# Reading a nanobody interface with a RelE/ParE family toxin

## The starting design and how it sits

The binder is a 125-residue nanobody, and its target is a RelE/ParE family toxin of a type II toxin-antitoxin system from Sphingobacteriaceae. All structures and binding effects described here are calculated, and none is measured.

Target sequence: MITYKTVLYLKAQRELSKSYEWYEKQKSGLGEKFINQVKLDFQVIAKNPKHYPNKASKYREFVMKNYPYLIIYEIDEVNNEILIASIFHEKRNPKLK

Starting nanobody: QVQLQESGGGLVQAGGSLRLSCAASGHTSNINAIGWFRQAPGKEREFVGAILWSIPFTSYADSVKDRFTISRDNAKNTVYLEMNNLKPEDTAVYYCAAIARGERFTIYEEDFAYWGQGTQVTVSS

The two are predicted to dock like this:
């Protein structure tokens, strides 16, 4: 079985930090719940990374469970990695991805 | 110019718990993430888990998932490894290490720029 490891690009890391802070401002603990769901969704992607669609690019899109975000990633098959490029808020214009 | 100091290692019975600390000093603004690695006698050093410096995003090796918890106290520039339900196979020298600012978050030891000297954890049966 191929096991994919998750790597975070700096853009995705910064976006996670901003969203975490926003949720914590709404209520203590909501940021942690958001991060926990992100980790679960990364595991789902890693189990079947080619399942999710891409749009004429190397990047694929996964709709985050229970949150209005897209996880934008690419697959590095040489190193068996899922490279998380962005955690993008769904209300944004798609061309900004 | 980041210095890392592990502490909290020791001897513990199987099934017991132990908390390791990784205190960071120097130019801590250069830290992107802190990871824990371990090396058992006769084995290669292996990844245990890591946490981002700025938020509580964590990643764990499958062998320690659900038994080990990484947390941080940014006021003290310290990361903790809480080890529960310890097993003899957890016996190793434990190292903390840091990914530098501007580098991506990974689990691979070659991507960690700063390393502590290690602390021994021994789990007796």
């Amino acid at each position: 079985m191929i096991t994919y490891k998750t790597v975070l690009y700096l853009k995705a890391q910064r976006e996670l930090s901003k969203s975490y802070e926003w949720y914590e401002k709404q209520k203590s603990g909501l940021g942690e719940k958001f991060i926990n769901q992100v980790k679960l969704d990364f595991q789902v992607i890693a189990k079947n990374p080619k399942h999710y669609p891409n749009k004429a690019s190397k990047y694929r899109e996964f709709v985050m469970k229970n949150y209005p975000y897209l996880i934008i990633y690419e697959i590095d098959e040489v190193n068996n990695e899922i490279l998380i490029a962005s955690i993008f808020h769904e209300k944004r214009n798609p061309k900004l991805k | 110019q980041v210095q890392l100091q592990e502490s909290g290692g020791g001897l513990v019975q199987a099934g017991g718990s132990l908390r390791l600390s990784c205190a960071a000093s120097g130019h801590t603004s250069n830290i992107n993430a802190i990871g824990w690695f371990r090396q058992a006698p006769g084995k290669e050093r292996e990844f245990v888990g890591a946490i981002l410096w700025s938020i509580p995003f964590t990643s764990y090796a499958d062998s320690v998932k659900d038994r080990f918890t990484i947390s941080r106290d940014n006021a003290k520039n310290t990361v903790y490894l809480e080890m529960n339900n310890l097993k003899p196979e957890d016996t190793a020298v434990y190292y903390c290490a840091a990914i530098a600012r501007g580098e991506r978050f990974t689990i691979y030891e070659e991507d960690f720029a700063y390393w502590g000297q290690g602390t021994q954890v021994t789990v007796s049966s």

Residues are numbered sequentially along each chain, without an antibody numbering scheme.

The nanobody's CDR2 loop lies mainly against the target's helices. Its Leu52 rests on target Gln13, Ile55 on Leu16, Ser17 and Tyr20, and Pro56 on Tyr20. Binder Phe57 meets a largely nonpolar patch of target Leu8, Leu16, Ile35, Lys39 and Phe42. Hydrogen bonds join binder Ser54 to target Ser17, Thr58 to Lys39, and CDR1's Asn32 to Gln13.

CDR3 follows the target's strands. Binder Phe105 lies against target Leu8, and their backbones are hydrogen-bonded. Binder Arg104 contacts target Val7, Ile107 contacts Lys5, and Tyr108 hydrogen-bonds to Glu81.

Each candidate is made from the template, the best design so far, and compared with it. All replacements are in the nanobody, and they carry forward only when a candidate becomes the template.

## The helical face and the strands

What does Ile55→Tyr do in CDR2?

Prediction: The replacement is computed to be unfavorable. Ile55 fits against target Leu16, Ser17 and Tyr20, whereas the tyrosine version cannot be placed reliably. A long ring with a polar tip may suit this helical surface less well than a compact aliphatic group.

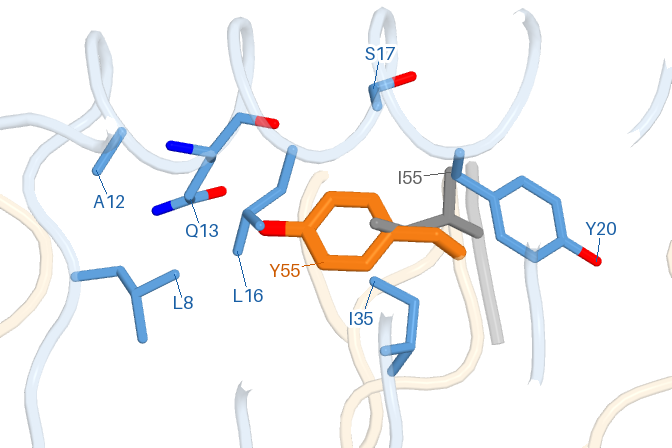
Ile55→Tyr is shown near target Leu16, Ser17 and Tyr20, with the old side chain gray, the new one orange and target residues blue. Each close-up shows one of several predicted models, with close polar atoms joined by dashes; the discussion ignores those that don't recur across predictions.

How does Ile34→Met/Tyr108→Arg fare, in CDR1 and CDR3?

Prediction: This pair is computed to be favorable and becomes the template. Arg108 trades tyrosine's hydrogen bond to target Glu81 for a salt bridge, while neither residue at 34 keeps steady contact with the target. Charge pairing is a plausible explanation, though the two replacements share the result.

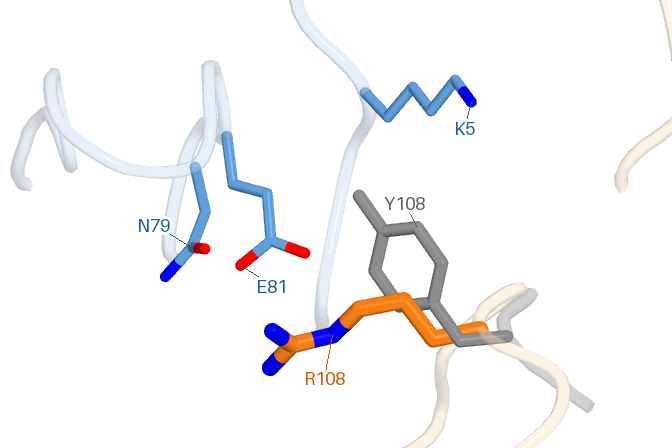
Tyr108→Arg is shown with target Lys5, Asn79 and Glu81.

## CDR2 and CDR3 around target Gln13

What follows from Leu52→Asn/Ser54→Tyr in CDR2?

Prediction: The effect is computed to be strongly unfavorable, and no dependable binding arrangement emerges. In the template, Leu52 leans on target Gln13 and Ser54 hydrogen-bonds to Ser17. Either a shorter, polar residue at 52 or a bulky ring at 54 could disturb that fit.

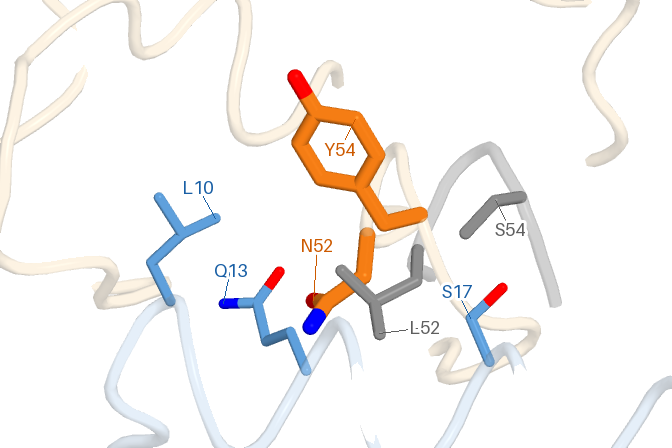
Leu52→Asn/Ser54→Tyr is shown with target Leu10, Gln13 and Ser17.

What about Leu52→Phe/Phe105→Ile, spanning CDR2 and CDR3?

Prediction: Together they are computed to be highly unfavorable. The template sets Leu52 against target Gln13 and Phe105 against Leu8, but this candidate's position is uncertain. Both sites stay hydrophobic, which suggests that shape matters too.

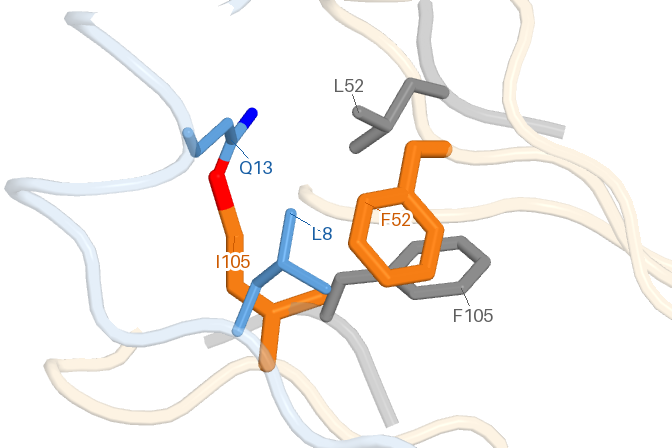
Leu52→Phe/Phe105→Ile is shown with target Leu8 and Gln13.

How does Glu103→Asn in CDR3 compare?

Prediction: This candidate is computed to be very unfavorable and has no trustworthy placement. Glu103 only grazes target Leu10 and Gln13, so its contacts do not explain so large an effect. The shape of the loop may be involved.

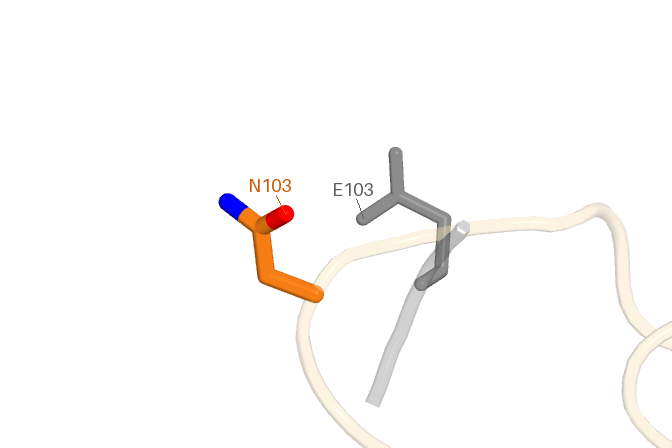
Glu103→Asn is shown with no target residue close enough to draw.

What happens with Thr58→Asp/Phe105→Ile, in CDR2 and CDR3?

Prediction: The combination is computed to be unfavorable. Asp58 turns the hydrogen bond with target Lys39 into a salt bridge. Ile105 keeps the backbone bond to target Leu8, but its packing shifts from Leu8 to Gln13. Binder Glu103 gains a backbone bond to target Leu10 and Thr106 meets Val7, while Ser54 loses its bond to Ser17. The new contacts apparently fail to repay the losses.

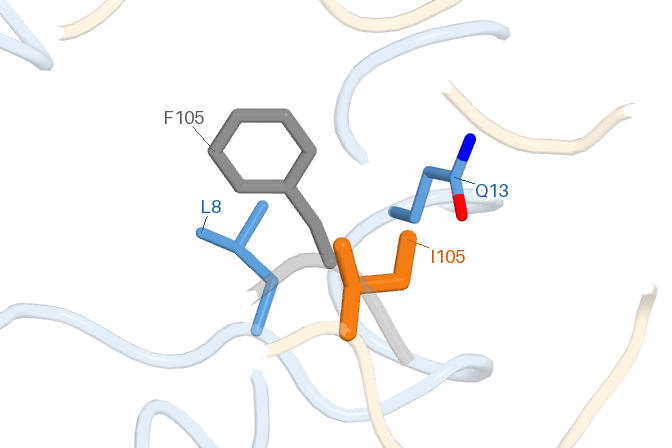
Phe105→Ile is shown with target Leu8 and Gln13.

What comes of Phe57→Gly/Phe105→Trp in the same two loops?

Prediction: A strongly unfavorable effect is computed, with no clear docking position. Glycine removes the ring that covers target Leu8, Ile35, Lys39 and Phe42, while tryptophan enlarges the ring beside Leu8. Lost hydrophobic burial and crowding are both possible causes.

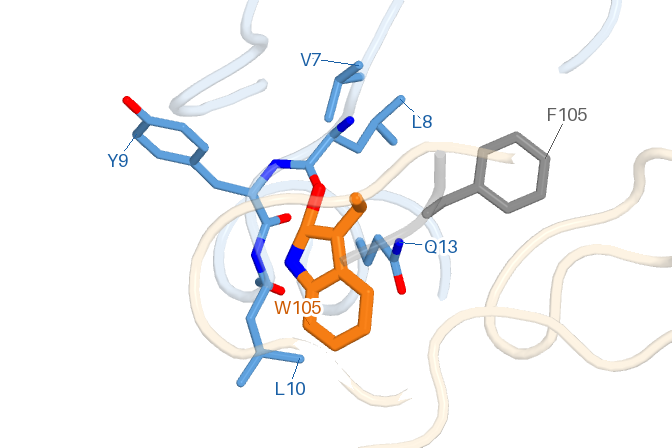
Phe105→Trp is shown with target Val7, Leu8, Tyr9, Leu10 and Gln13.

And Leu52→Gln alone, in CDR2?

Prediction: It is computed to be very unfavorable. Leucine rests against target Gln13, and with glutamine the complex cannot be modelled with confidence. Although that neighbor is polar, the site seems to prefer leucine's branched, nonpolar shape, consistent with the asparagine and phenylalanine candidates.

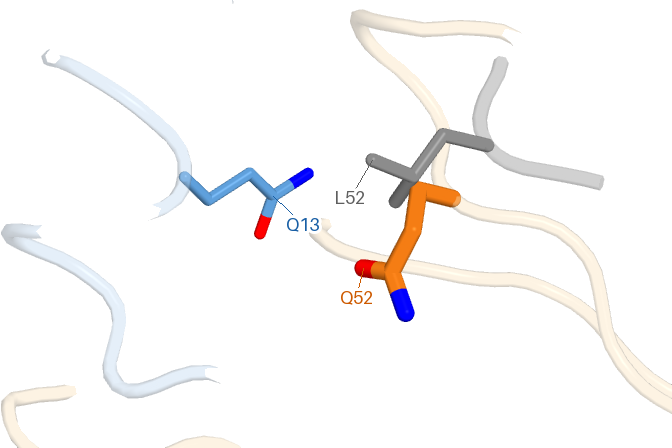
Leu52→Gln is shown with target Gln13.

## CDR3 along the strands

What is the effect of Ile107→Tyr?

Prediction: The replacement is computed to be strongly favorable, giving a new template. Isoleucine contacts only target Lys5, whereas tyrosine also reaches Val7 and Glu81 and hydrogen-bonds to the latter. Binder Phe57 gains contact with target Leu16, and Phe105 with Gln13. The ring and hydroxyl look suited to this mixed surface, but the benefit could also come from removing isoleucine, whose branching near the backbone restricts a loop.

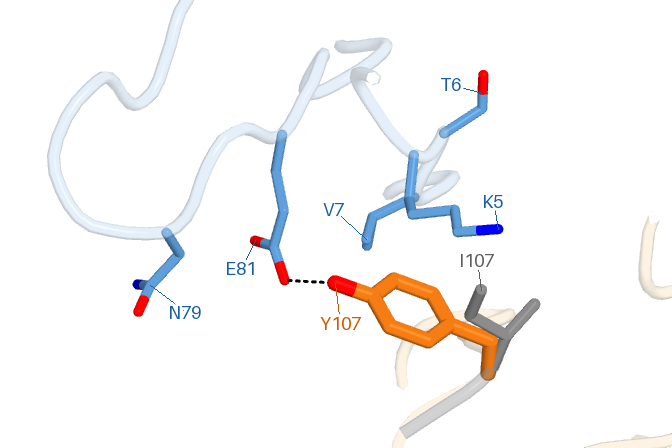
Ile107→Tyr is shown with target Lys5, Val7 and Glu81.

How does Thr106→Arg turn out?

Prediction: The result is computed to be highly unfavorable. Threonine just brushes target Val7, while arginine lies against it and forms salt bridges with Asp76 and Glu81. Binder residues 103 to 105 gain contacts with target Tyr9 and Leu10. However, binder Asn32 and Glu103 lose their hydrogen bonds to target Gln13, and Phe57 leaves Leu16. The long side chain may gain its charge pairs by pulling the nanobody off its helical contacts.

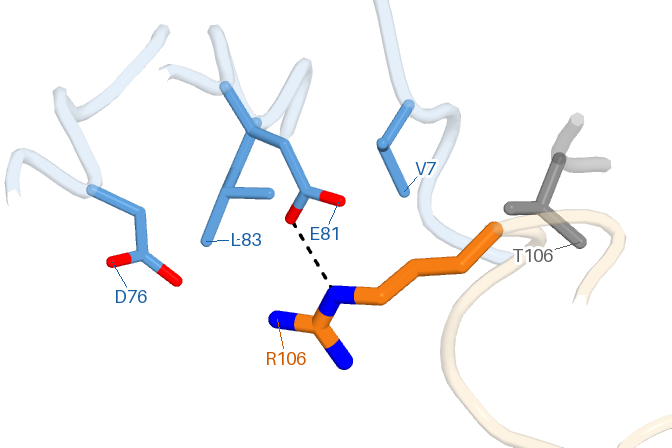
Thr106→Arg is shown with target Val7, Asp76, Glu81 and Leu83.

What does Tyr107→Ile/Arg108→Tyr do?

Prediction: Restoring these starting residues is computed to be strongly unfavorable, and the binding arrangement becomes uncertain. The pair gives up Tyr107's contacts with target Lys5, Val7 and Glu81, along with Arg108's contact with Asn79 and salt bridge to Glu81. This agrees with the earlier gains at these positions.

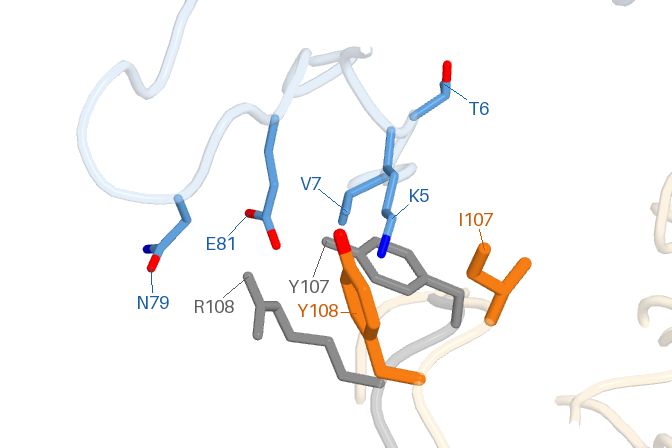
Tyr107→Ile/Arg108→Tyr is shown with target Lys5, Val7, Asn79 and Glu81.

And Tyr107→Glu/Arg108→Tyr?

Prediction: This pairing is computed to be unfavorable. Glu107 gives up tyrosine's broad contact and only skims target Lys5. Tyr108 meets target Lys5 and hydrogen-bonds to Glu81, but the salt bridge is gone. Removing a positive charge and adding a negative one near that acidic residue may both cost something.

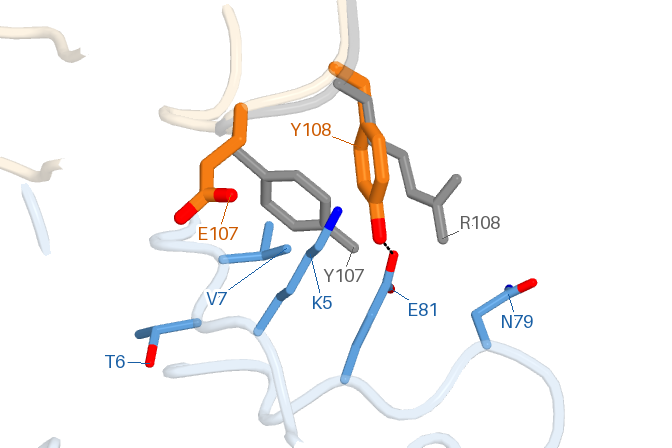
Tyr107→Glu/Arg108→Tyr is shown with target Lys5, Val7, Asn79 and Glu81.

Where does Thr106→Ser leave the design?

Prediction: Serine is computed to be favorable, and this candidate becomes the template. Both residues make only glancing contact with target Val7, so contacts do not account for the gain. Taken with the arginine result, it suggests a preference for a small side chain.

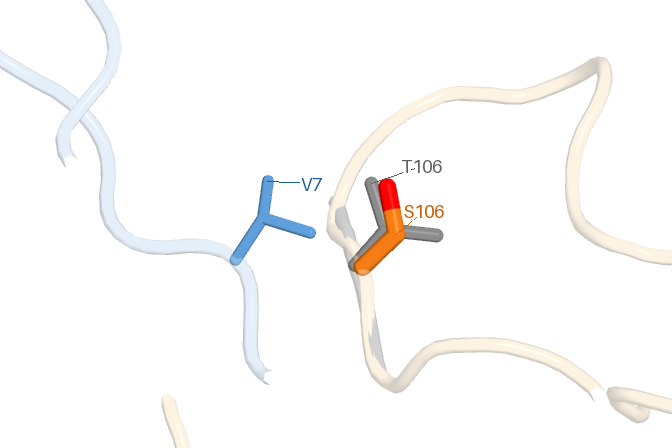
Thr106→Ser is shown with target Val7.

## The loops across the binding site

What results from Pro56→Val/Glu103→Thr, in CDR2 and CDR3?

Prediction: A very unfavorable change is computed. Val56 loses proline's contact with target Tyr20 and hardly reaches Ile35. Thr103 loses the backbone hydrogen bond to target Gln13 and just grazes Leu10. Binder Arg104 also parts from target Tyr9, and Phe105 from Gln13. Either replacement could reshape its loop.

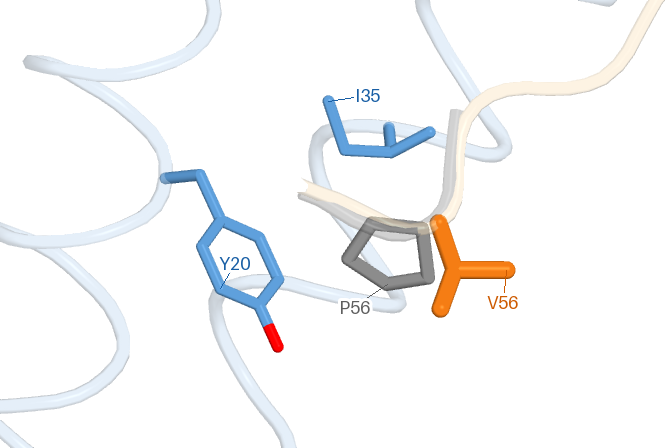
Pro56→Val is shown with target Tyr20 and Ile35.

How does Ala100→Ser in CDR3 fare?

Prediction: It is computed to be about neutral, so the template stays. Neither side chain has a lasting contact with the target, and the added hydroxyl appears to matter little.

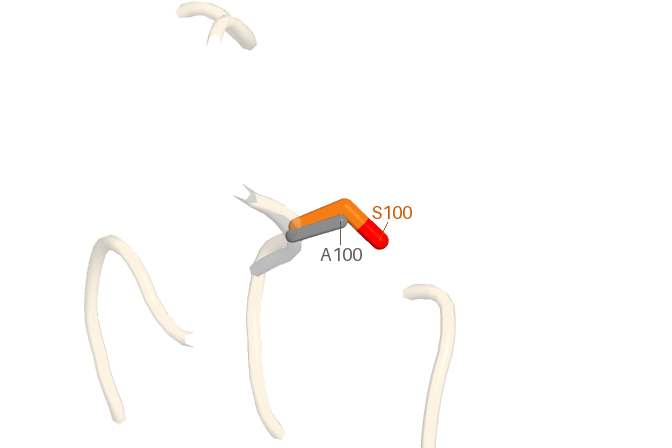
Ala100→Ser is shown with no target residue close enough to draw.

What happens with Tyr107→Ser in CDR3?

Prediction: The effect is computed to be essentially neutral, and Tyr107 is retained. Serine only brushes target Lys5, giving up the contact with Val7 and the hydrogen bond to Glu81. Those contacts therefore seem dispensable here, and tyrosine's earlier gain may owe more to the removal of isoleucine.

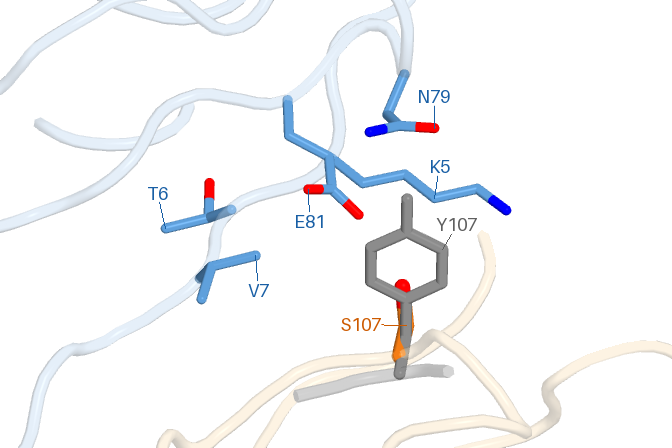
Tyr107→Ser is shown with target Lys5, Val7 and Glu81.

What about Phe105→Trp alone, in CDR3?

Prediction: Tryptophan is computed to be strongly unfavorable. It keeps both the packing and the backbone bond with target Leu8. However, it swaps packing against target Gln13 for a backbone hydrogen bond, and binder Glu103 loses its own bond to Gln13. With the isoleucine candidates, this suggests that phenylalanine's particular shape fits the site.

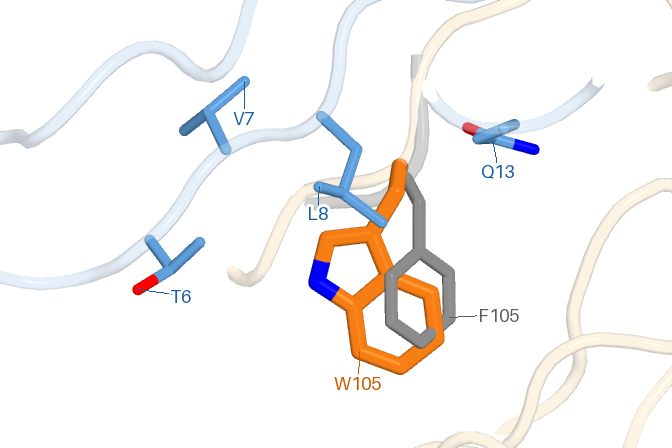
Phe105→Trp is shown with target Val7, Leu8 and Gln13.

How does Pro56→Ser/Glu103→Leu compare, in CDR2 and CDR3?

Prediction: These replacements are computed to be highly unfavorable and leave no reliable model of the complex. In the template, Pro56 lies against target Tyr20 and Glu103's backbone bonds to Gln13. Serine lacks proline's rigidity and nonpolar ring, but leucine may be equally responsible.

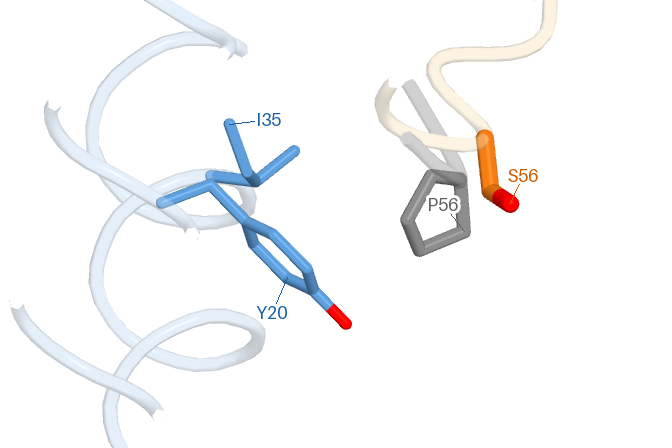
Pro56→Ser is shown with target Tyr20 and Ile35.

What follows from Glu103→Gly/Phe112→Tyr in CDR3?

Prediction: The pair is computed to be favorable and becomes the template. Gly103 preserves the backbone hydrogen bond to target Gln13, while neither ring at 112 holds contact with the target. The contacts do not explain the gain. Glycine may let the loop settle more easily, but its contribution cannot be separated from that of Tyr112.

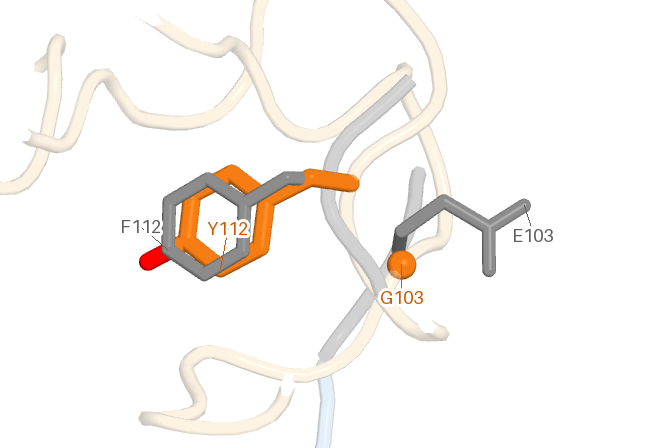
Glu103→Gly/Phe112→Tyr is shown with no target residue close enough to draw.

## The assembled interface

The best design carries Ile34→Met/Glu103→Gly/Thr106→Ser/Tyr107/Arg108/Phe112→Tyr, where Tyr107 and Arg108 replace the starting isoleucine and tyrosine. It is computed to be far more favorable than the start, and its interface is predicted with confidence.

Final nanobody: QVQLQESGGGLVQAGGSLRLSCAASGHTSNINAMGWFRQAPGKEREFVGAILWSIPFTSYADSVKDRFTISRDNAKNTVYLEMNNLKPEDTAVYYCAAIARGGRFSYREEDYAYWGQGTQVTVSS

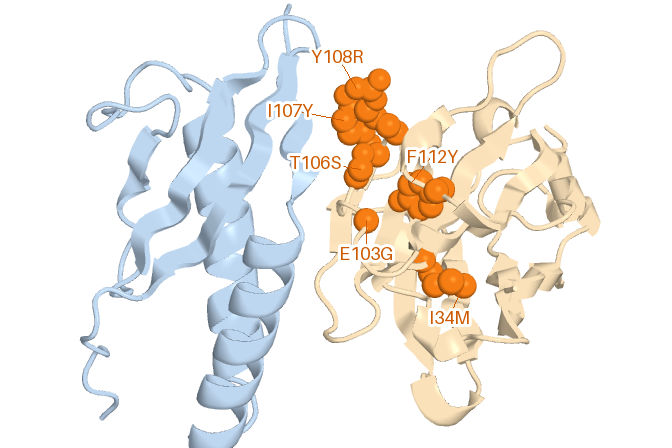
The whole final complex is shown with the target pale blue, the binder pale orange and side chains that differ from the start as orange spheres.

## What this target wants

Against the helices, the predictions favor keeping CDR2 as it starts. Binder Leu52 and Ile55 supply compact nonpolar groups, Pro56 meets target Tyr20, and Phe57 covers the patch around target Leu8, Ile35 and Phe42. Small polar residues at binder positions 32, 54 and 58 hydrogen-bond to target Gln13, Ser17 and Lys39. Of these positions, only 52 and 55 are tested alone.

In CDR3, the predictions favor phenylalanine at 105 against target Leu8, a small serine at 106 beside Val7, and tyrosine at 107, where serine does about as well. A positive arginine at 108 pairs with target Glu81, and glycine at 103 keeps the backbone bond to Gln13, though each arrives with a second replacement.

The predictions argue against glutamine at binder position 52, tyrosine at 55, asparagine at 103, tryptophan at 105, arginine at 106 and isoleucine at 107. They also argue against adding salt bridges at the expense of hydrogen bonds to target Gln13 and Ser17.